# Designing a minibinder for a Bacillota MpsC domain

A leucine sits on one of the target's helices, a greasy spot among glutamine, arginine and asparagine side chains. Beside it runs a strand rich in lysine and glutamine, and beyond that lies a hydrophobic patch of sheet. This site belongs to the Na+-translocating membrane potential-generating system MpsC domain-containing protein from Bacillota.

The target sequence is: MANLTAGEWKQDILRIYNAINKQIFNVGVKQQKVDFVGNKIVIISLNGRVPVLKLLDEAYPQSTRQLDYLLFQVFKREIKAALERQFQLNIVAILKDYDAETEFSGTIVVLDRDVEDYLKELSELR

The starting minibinder, 65 residues long, is: MKTVREQIKELGFKILPKPFFNSDGSEMVPVKLADASDDDASYVNVNDESITDEQLLILIAMRLR

Co-folded model of the target and the binder:
Amino acid sequence: MANLTAGEWKQDILRIYNAINKQIFNVGVKQQKVDFVGNKIVIISLNGRVPVLKLLDEAYPQSTRQLDYLLFQVFKREIKAALERQFQLNIVAILKDYDAETEFSGTIVVLDRDVEDYLKELSELR
Amino acid sequence: MKTVREQIKELGFKILPKPFFNSDGSEMVPVKLADASDDDASYVNVNDESITDEQLLILIAMRLR
């Protein structure tokens, strides 16, 4: 059919993100937006707080913060591998953070080239 | 009971065609400000009834350009 659009690729990226997020955290994503900014894929997502961590947040905030950090390392490894395998990307770095109070999650995927260059290549592969 | 779709429309946002589905069956629906480009759409999980008006307003109205 036609070339892969930016919107279609964003949906594919989010499908992968949501599958990994569900596997690791076992909670759903409420809302999300993907933007392409030069050589970066920026994903802002509203992710529900993991219920067991929510129970501990008030009494043991330092411990839940440490667990969040460890879970983010697992998430970054999994999404890097999935995106590189699926889309043949070369990912330089992934940054991830989460604000439990607002449920905002941010993920920045830094690529070795402009996102638009990859989009053209993906459209040619079909 | 107000559905997430009704909540979206009451806030004045537009729902675009071509949703996608997560592996757990939940539906992600593209949503935008009425006067925004279709490329600016956010995806809202219409099966998550816990989303608040404030959360919808912040992310859908957020402009990153």
């Amino acid at each position: 059919m036609a070339n892969l659009t930016a919107g279609e690729w964003k949906q594919d990226i989010l499908r992968i993100y949501n599958a990994i997020n569900k596997q690791i955290f076992n909670v759903g994503v409420k809302q999300q937006k993907v933007d392409f900014v030069g050589n970066k894929i920026v994903i802002i997502s509203l992710n529900g707080r993991v219920p067991v961590l929510k129970l501990l947040d008030e009494a043991y905030p330092q411990s839940t913060r440490q667990l969040d950090y460890l879970l983010f390392q697992v998430f970054k490894r999994e999404i890097k591998a999935a995106l590189e395998r699926q889309f043949q990307l070369n990912i330089v770095a992934i940054l991830k953070d989460y604000d439990a109070e607002t449920e905002f999650s941010g993920t920045i995927v830094v690529l070795d080239r402009d996102v638009e260059d990859y989009l053209k290549e993906l459209s040619e592969l079909r | 009971m107000k559905t997430v779709r009704e909540q979206i429309k009451e806030l004045g946002f537009k729902i675009l065609p071509k949703p996608f589905f997560n592996s757990d069956g939940s539906e992600m629906v593209p949503v935008k400000l009425a006067d925004a480009s279709d490329d600016d759409a956010s995806y809202v999980n219409v099966n998550d009834e816990s989303i608040t008006d404030e959360q919808l307003l912040i992310l859908i109205a957020m402009r990153l350009r």

All structures and shifts in binding described here come from computation, with nothing measured at the bench. In the starting model, the binder's Tyr43 and Asn45 pair backbone to backbone with the target's Gln32 and Lys30, while the binder's second helix rests on the hydrophobic patch. Each mutant is compared with the parent sequence, meaning the best design so far.

1. Binder loop residue Asp40 only grazes the target's Lys33. Is the Asp40→Ala mutant a poorer binder than the parent sequence? Yes, it is predicted to be far poorer. Alanine still grazes the lysine, but elsewhere the binder's Asp48 and Ser50 lose hold of target Lys30, and its Ile51 leaves target Gln31. The aspartate may help through its charge or by shaping the loop.

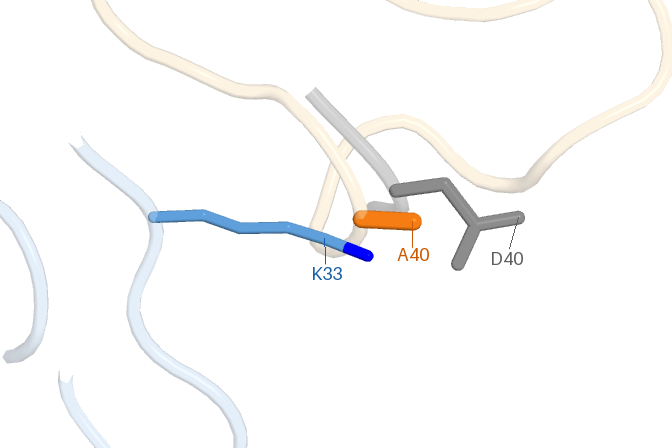
Asp40→Ala near target Lys33, with the old side chain in gray, the new one in orange and the target's residues in blue. In every panel, a dashed line is a polar contact in that particular model; the text follows the consensus of the predictions, so the two can differ.

2. Phe20, on the binder's second strand, lies against Gln11, Leu14 and Arg15 of the target helix. True or false: Phe20→Tyr makes a weaker binder? False; predicted binding barely shifts. Tyrosine keeps that packing and hydrogen-bonds to target Gln32. Among other shifts, binder Ser42 gains a hydrogen bond to target Gln31 while binder Gln55 loses its bond to target Glu103, so gains and losses may cancel.

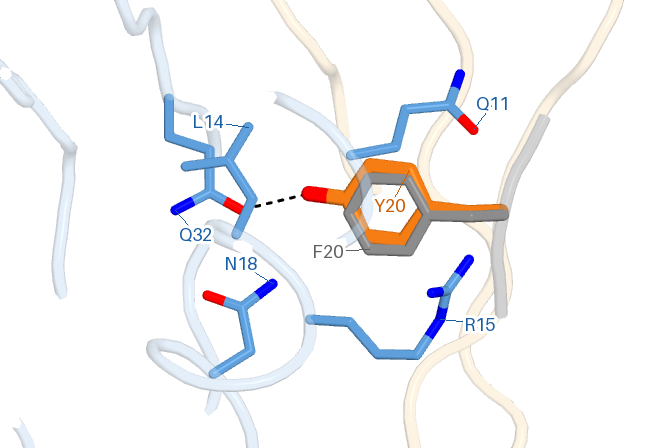
Phe20→Tyr with target Gln11, Leu14, Arg15, Asn18 and Gln32.

3. Phe20→Ile replaces the same helix-facing ring with a branched side chain. True or false: this change would favor binding? False; modelled binding is essentially unaffected. Isoleucine reaches the same target residues, suggesting that this spot does not require an aromatic ring.

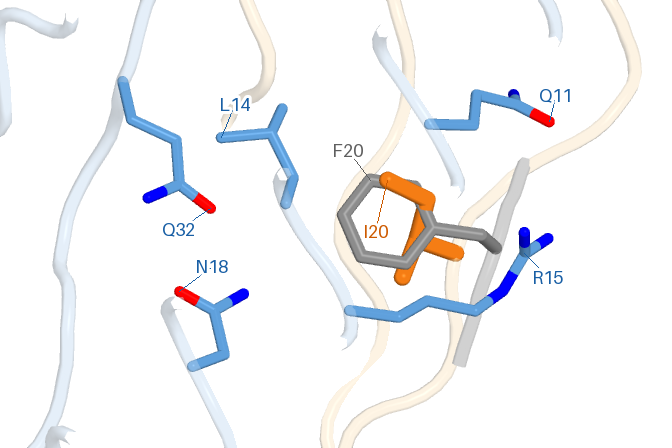
Phe20→Ile with target Gln11, Leu14, Arg15, Asn18 and Gln32.

4. Val44, in the binder's pairing strand, rests against the target's Gln31. So if I introduce Val44→Glu, does binding go down? Yes, predicted binding drops sharply. The mutant cannot be placed reliably on the target, so its contacts are unknown. Valine suits strands well, and a charge in its place plausibly disrupts the segment that joins the proteins.

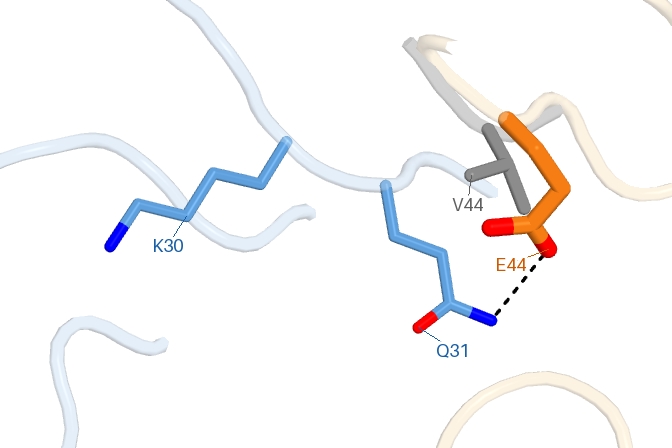
Val44→Glu with target Lys30 and Gln31.

5. Binder loop residue Asp24 forms a salt bridge with the target's Lys22. Does Asp24→Lys retain, exceed or fall short of the parent sequence's binding? It falls far short in the prediction, and no trustworthy bound arrangement emerges. The likely cause is that an attraction has become a repulsion between lysines.

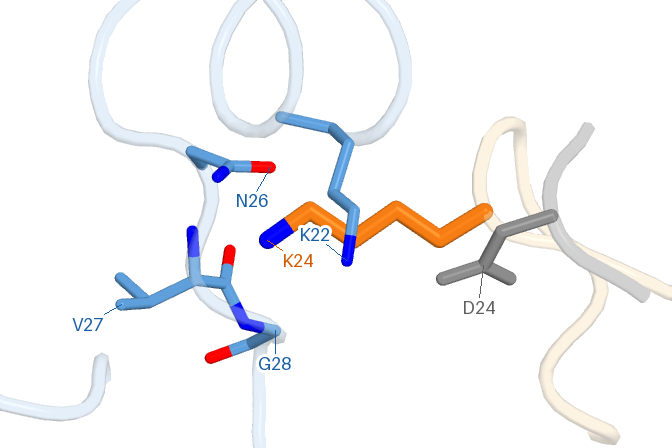
Asp24→Lys, overlaid on the parent's bound position, with target Lys22, Asn26, Val27 and Gly28.

6. Ser42, in the binder's pairing strand, lightly brushes target Gln31, Gln32 and Lys33. Is the Ser42→Tyr mutant a poorer binder? No, it is computed to be equivalent. The ring settles against Lys33, binder Phe21 gains a backbone hydrogen bond to target Arg15, and binder Met62 reaches target Phe104. These added contacts bring no clear benefit.

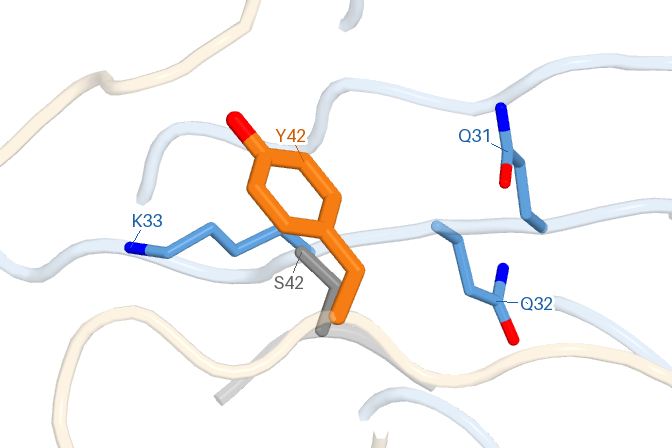
Ser42→Tyr beside target Gln31, Gln32 and Lys33.

7. The binder's Asn45 pairs with and leans on target Lys30, and also hydrogen-bonds to the backbone of target Val29. True or false: Asn45→Trp weakens binding? False; the prediction hardly moves. The Val29 bond disappears and contacts elsewhere reshuffle, but tryptophan keeps the pairing and packing with Lys30. The backbone may matter more here than the side chain.

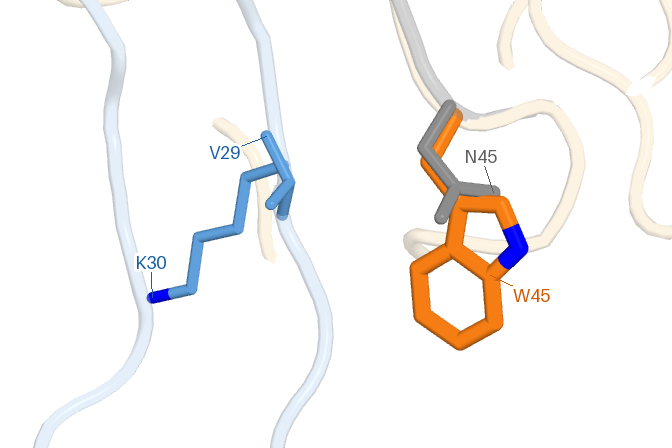
Asn45→Trp beside target Val29 and Lys30.

8. Binder loop residue Ile51 nestles against the target's Lys30 and Gln31. True or false: Ile51→Val would favor binding? False; binding is expected to stay about level. The shorter valine only just reaches Gln31, and binder Asp48 comes away from Lys30, so this packing seems to contribute little.

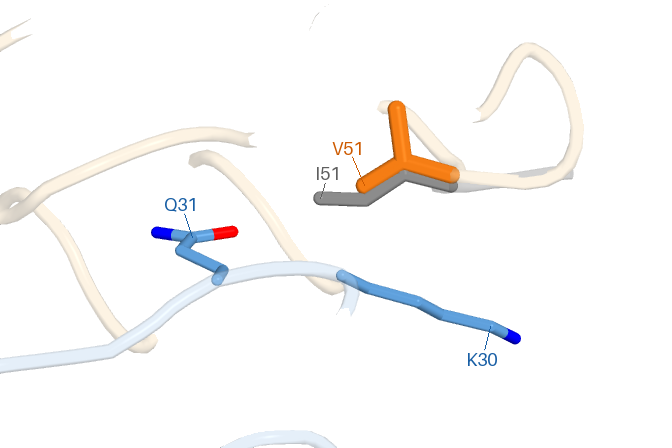
Ile51→Val near target Lys30 and Gln31.

9. The binder's Phe20 still covers target Gln11, Leu14 and Arg15. If I introduce Phe20→Leu, does binding go down? No, it holds steady in the model. Leucine covers the same residues, while the binder trades some contacts with target Lys30 for backbone hydrogen bonds to target Lys10 and Arg15. A sizeable hydrophobic side chain appears to be enough.

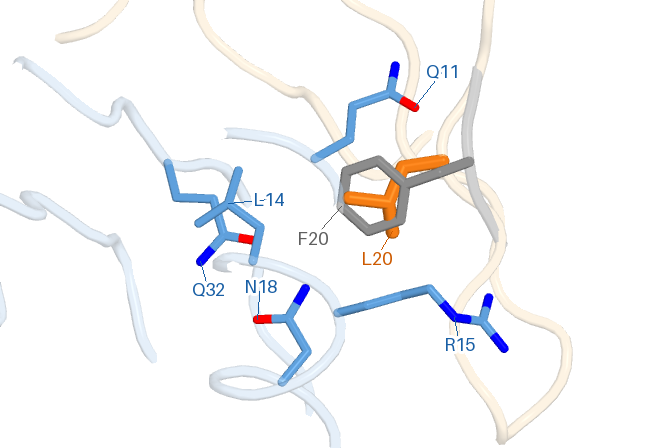
Phe20→Leu with target Gln11, Leu14, Arg15, Asn18 and Gln32.

10. Ala61, at the end of the binder's second helix, has no lasting contact with the target. Does Ala61→Asn retain, exceed or fall short of the parent sequence's binding? It is predicted to exceed it, and the mutant becomes the parent sequence. Asparagine itself only skims target Lys33, but the backbones of binder Asp40 and Leu59 now hydrogen-bond to that lysine, and binder Ser42 bonds to target Gln31. Asparagine often suits helix ends, and it may help turn nearby backbone carbonyls toward Lys33.

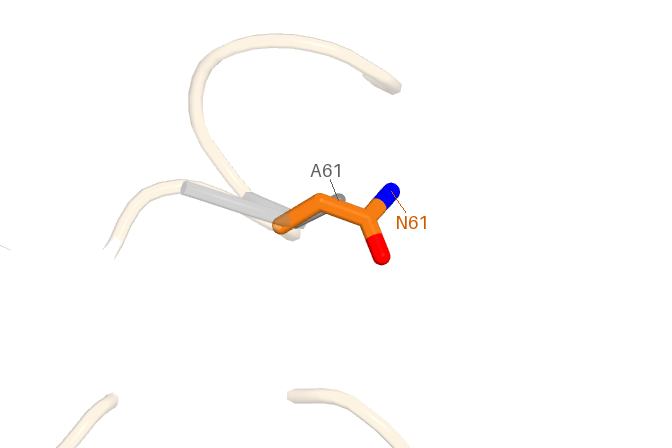
Ala61→Asn, with no target residue close enough to draw.

11. In the new parent sequence, binder Met62 follows that helix, touching target Ile44 and bonding through its backbone to target Lys33. Is the Met62→Phe mutant a poorer binder? Yes, it is predicted to be poorer. The ring still meets Ile44, but Lys33 loses its bonds to the binder's backbone at positions 40, 59, 60 and 62. A rigid ring probably fits less easily than flexible methionine and displaces the loop.

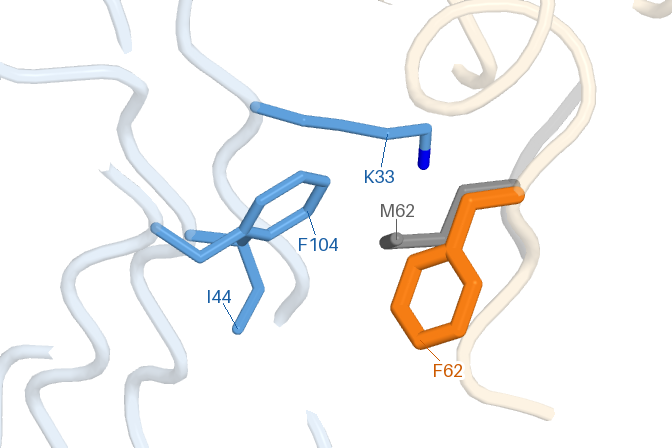
Met62→Phe with target Lys33, Ile44 and Phe104.

12. The binder's Asp40 now offers a backbone hydrogen bond to target Lys33. True or false: Asp40→Leu makes a weaker binder? True, modelled binding weakens. Leucine keeps that bond, yet binder Leu59, Ile60 and Leu64 lose contacts with the lysine. Together with the alanine result, this suggests that a nearby negative charge helps hold Lys33 against the binder.

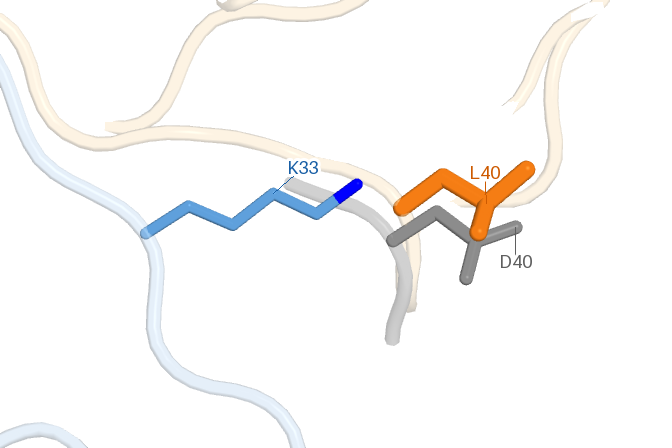
Asp40→Leu near target Lys33.

13. Leu57, on the binder's second helix, makes no persistent target contact. True or false: Leu57→Lys would favor binding? True, according to the prediction, and the change joins Ala61→Asn in the parent sequence. Lysine makes no persistent contact either, so contacts do not explain the gain. A charged side chain may simply suit this side of the helix better.

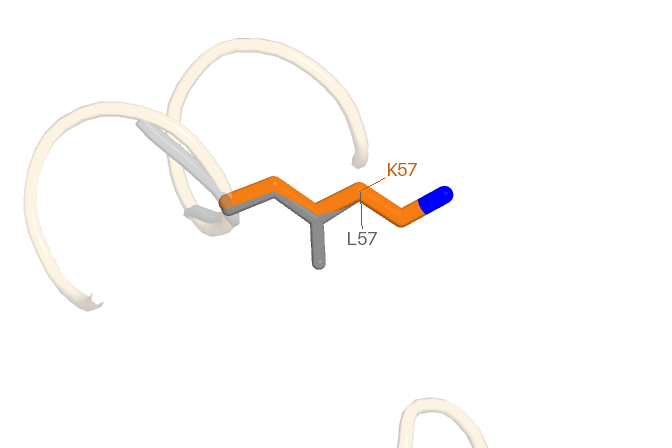
Leu57→Lys, with no target residue close enough to draw.

14. Ala34 sits in a binder loop without engaging the target. So if I introduce Ala34→Pro, does binding go down? No, computed binding holds steady. Proline does not engage the target either, and the loop apparently tolerates its stiffer backbone.

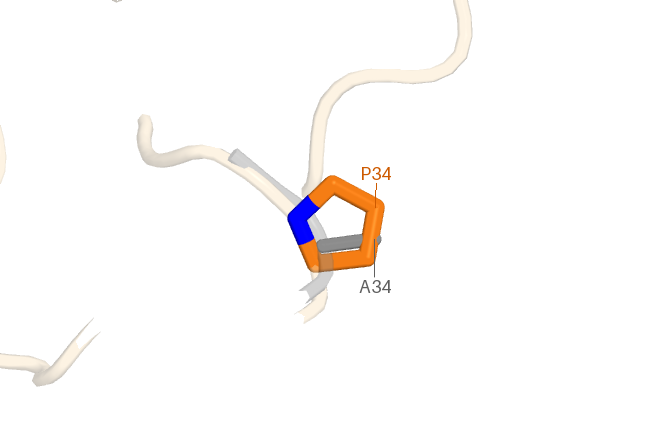
Ala34→Pro, with no target residue near enough to show.

15. Binder Phe20 continues to rest on target Gln11, Leu14 and Arg15. With Leu57→Lys + Ala61→Asn in place, does Phe20→Tyr retain, exceed or fall short of the parent sequence's binding? It is predicted to fall short. Tyrosine again bonds to target Gln32, but this time binder Tyr43 loses its hydrogen bond to target Gln11. The same change is neutral in the starting design, so the hydroxyl's cost seems to depend on how the surrounding interface sits.

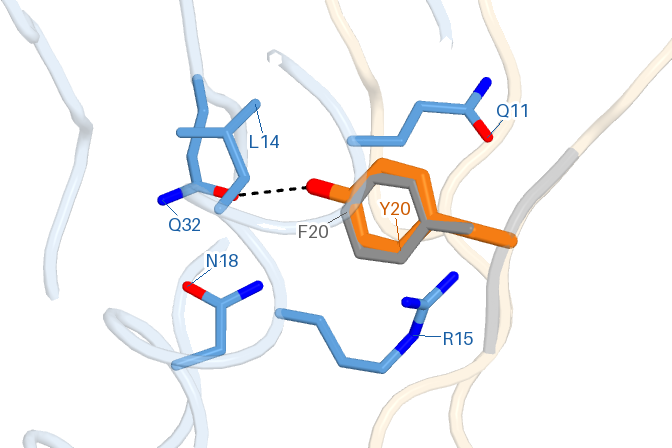
Phe20→Tyr among target Gln11, Leu14, Arg15, Asn18 and Gln32.

16. Binder Ile51 still touches target Lys30 and Gln31. Is the Ile51→Val mutant a poorer binder than the current parent sequence? No, the two are modelled as equivalent. Valine once more keeps only a faint touch on Gln31, supporting the idea that the extra carbon is dispensable.

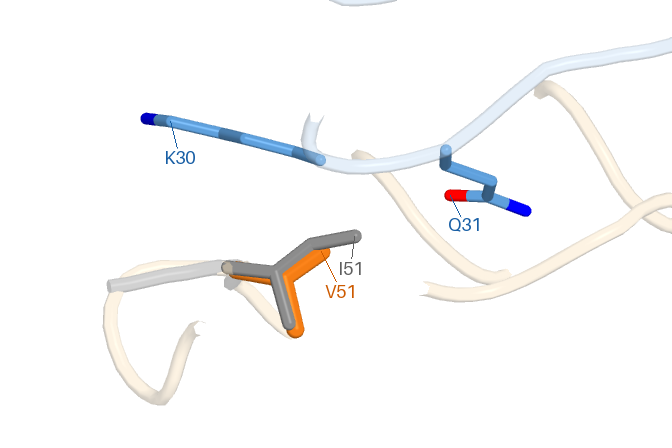
Ile51→Val beside target Lys30 and Gln31.

17. Glu10, on the binder's first helix, has no regular partner on the target. True or false: Glu10→Ala weakens binding? False; predicted binding scarcely changes. Alanine finds no partner either, as one would expect away from the interface.

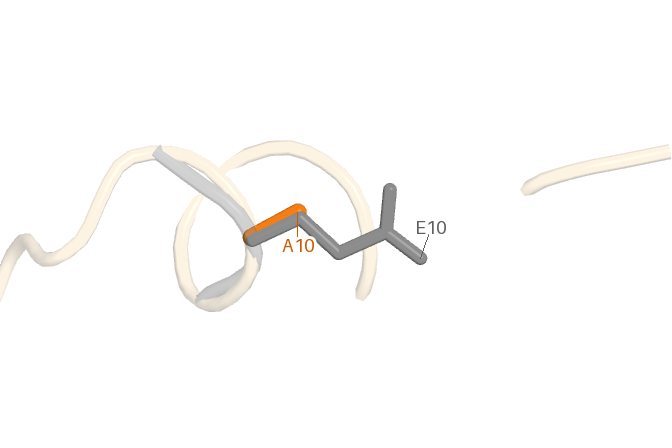
Glu10→Ala, with no target residue near enough to show.

18. Gln55, on the binder's second helix, lies against target Leu46 and hydrogen-bonds to target Glu103. True or false: Gln55→Glu would favor binding? False; computed binding is about the same. Glutamate stays on Leu46 and forms a salt bridge with target Lys30, but it sits near the negative Glu103, and binder Ser50 loses its bond to Lys30. These effects probably offset one another.

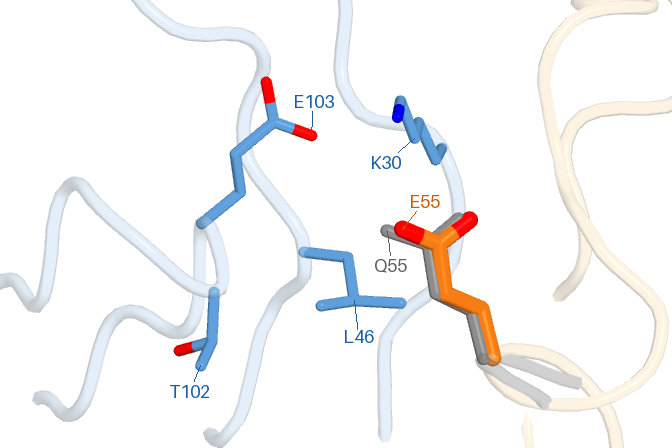
Gln55→Glu with target Lys30, Leu46, Thr102 and Glu103.

The best design carries Leu57→Lys + Ala61→Asn. It is predicted to bind far better than the starting design, and its interface is modelled with confidence.

Its sequence is: MKTVREQIKELGFKILPKPFFNSDGSEMVPVKLADASDDDASYVNVNDESITDEQLKILINMRLR

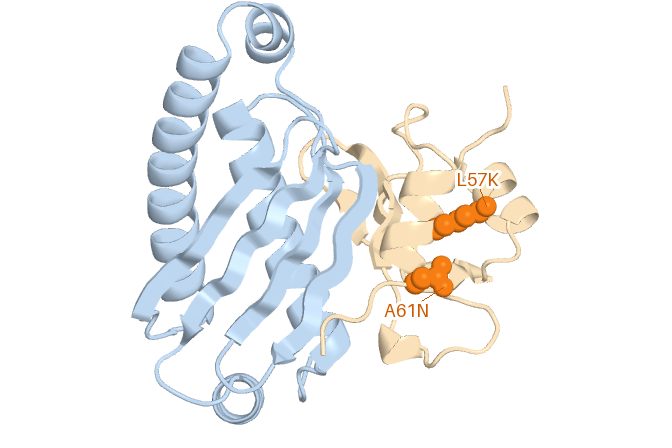
The whole complex, with the target in pale blue, the binder in pale orange and the side chains from Leu57→Lys + Ala61→Asn as orange spheres.

So what does this target want? The predictions favor a binder strand, Tyr43 through Asn45, paired with the target's Lys30 to Gln32. They favor valine over glutamate at binder position 44, while positions 42 and 45 tolerate large rings. Against the target helix, they favor a hydrophobic side chain at binder position 20 and an acid at 24, facing target Lys22. Phenylalanine, isoleucine and leucine all serve at 20 in the starting design, whereas tyrosine becomes a liability in the improved one.

Around target Lys33, the predictions favor aspartate at binder position 40, asparagine at 61 and flexible methionine at 62, a combination that lets the binder's backbone gather around the lysine. Next door, the binder's hydrophobic Ile58, Leu59, Met62 and Leu64 cover the target's Val42, Ile44, Leu46 and Phe104. Off the interface, lysine is preferred to leucine at binder position 57. The changes to avoid, as modelled, are an acid at 44, a reversed charge at 24, a nonpolar residue at 40 and phenylalanine at 62.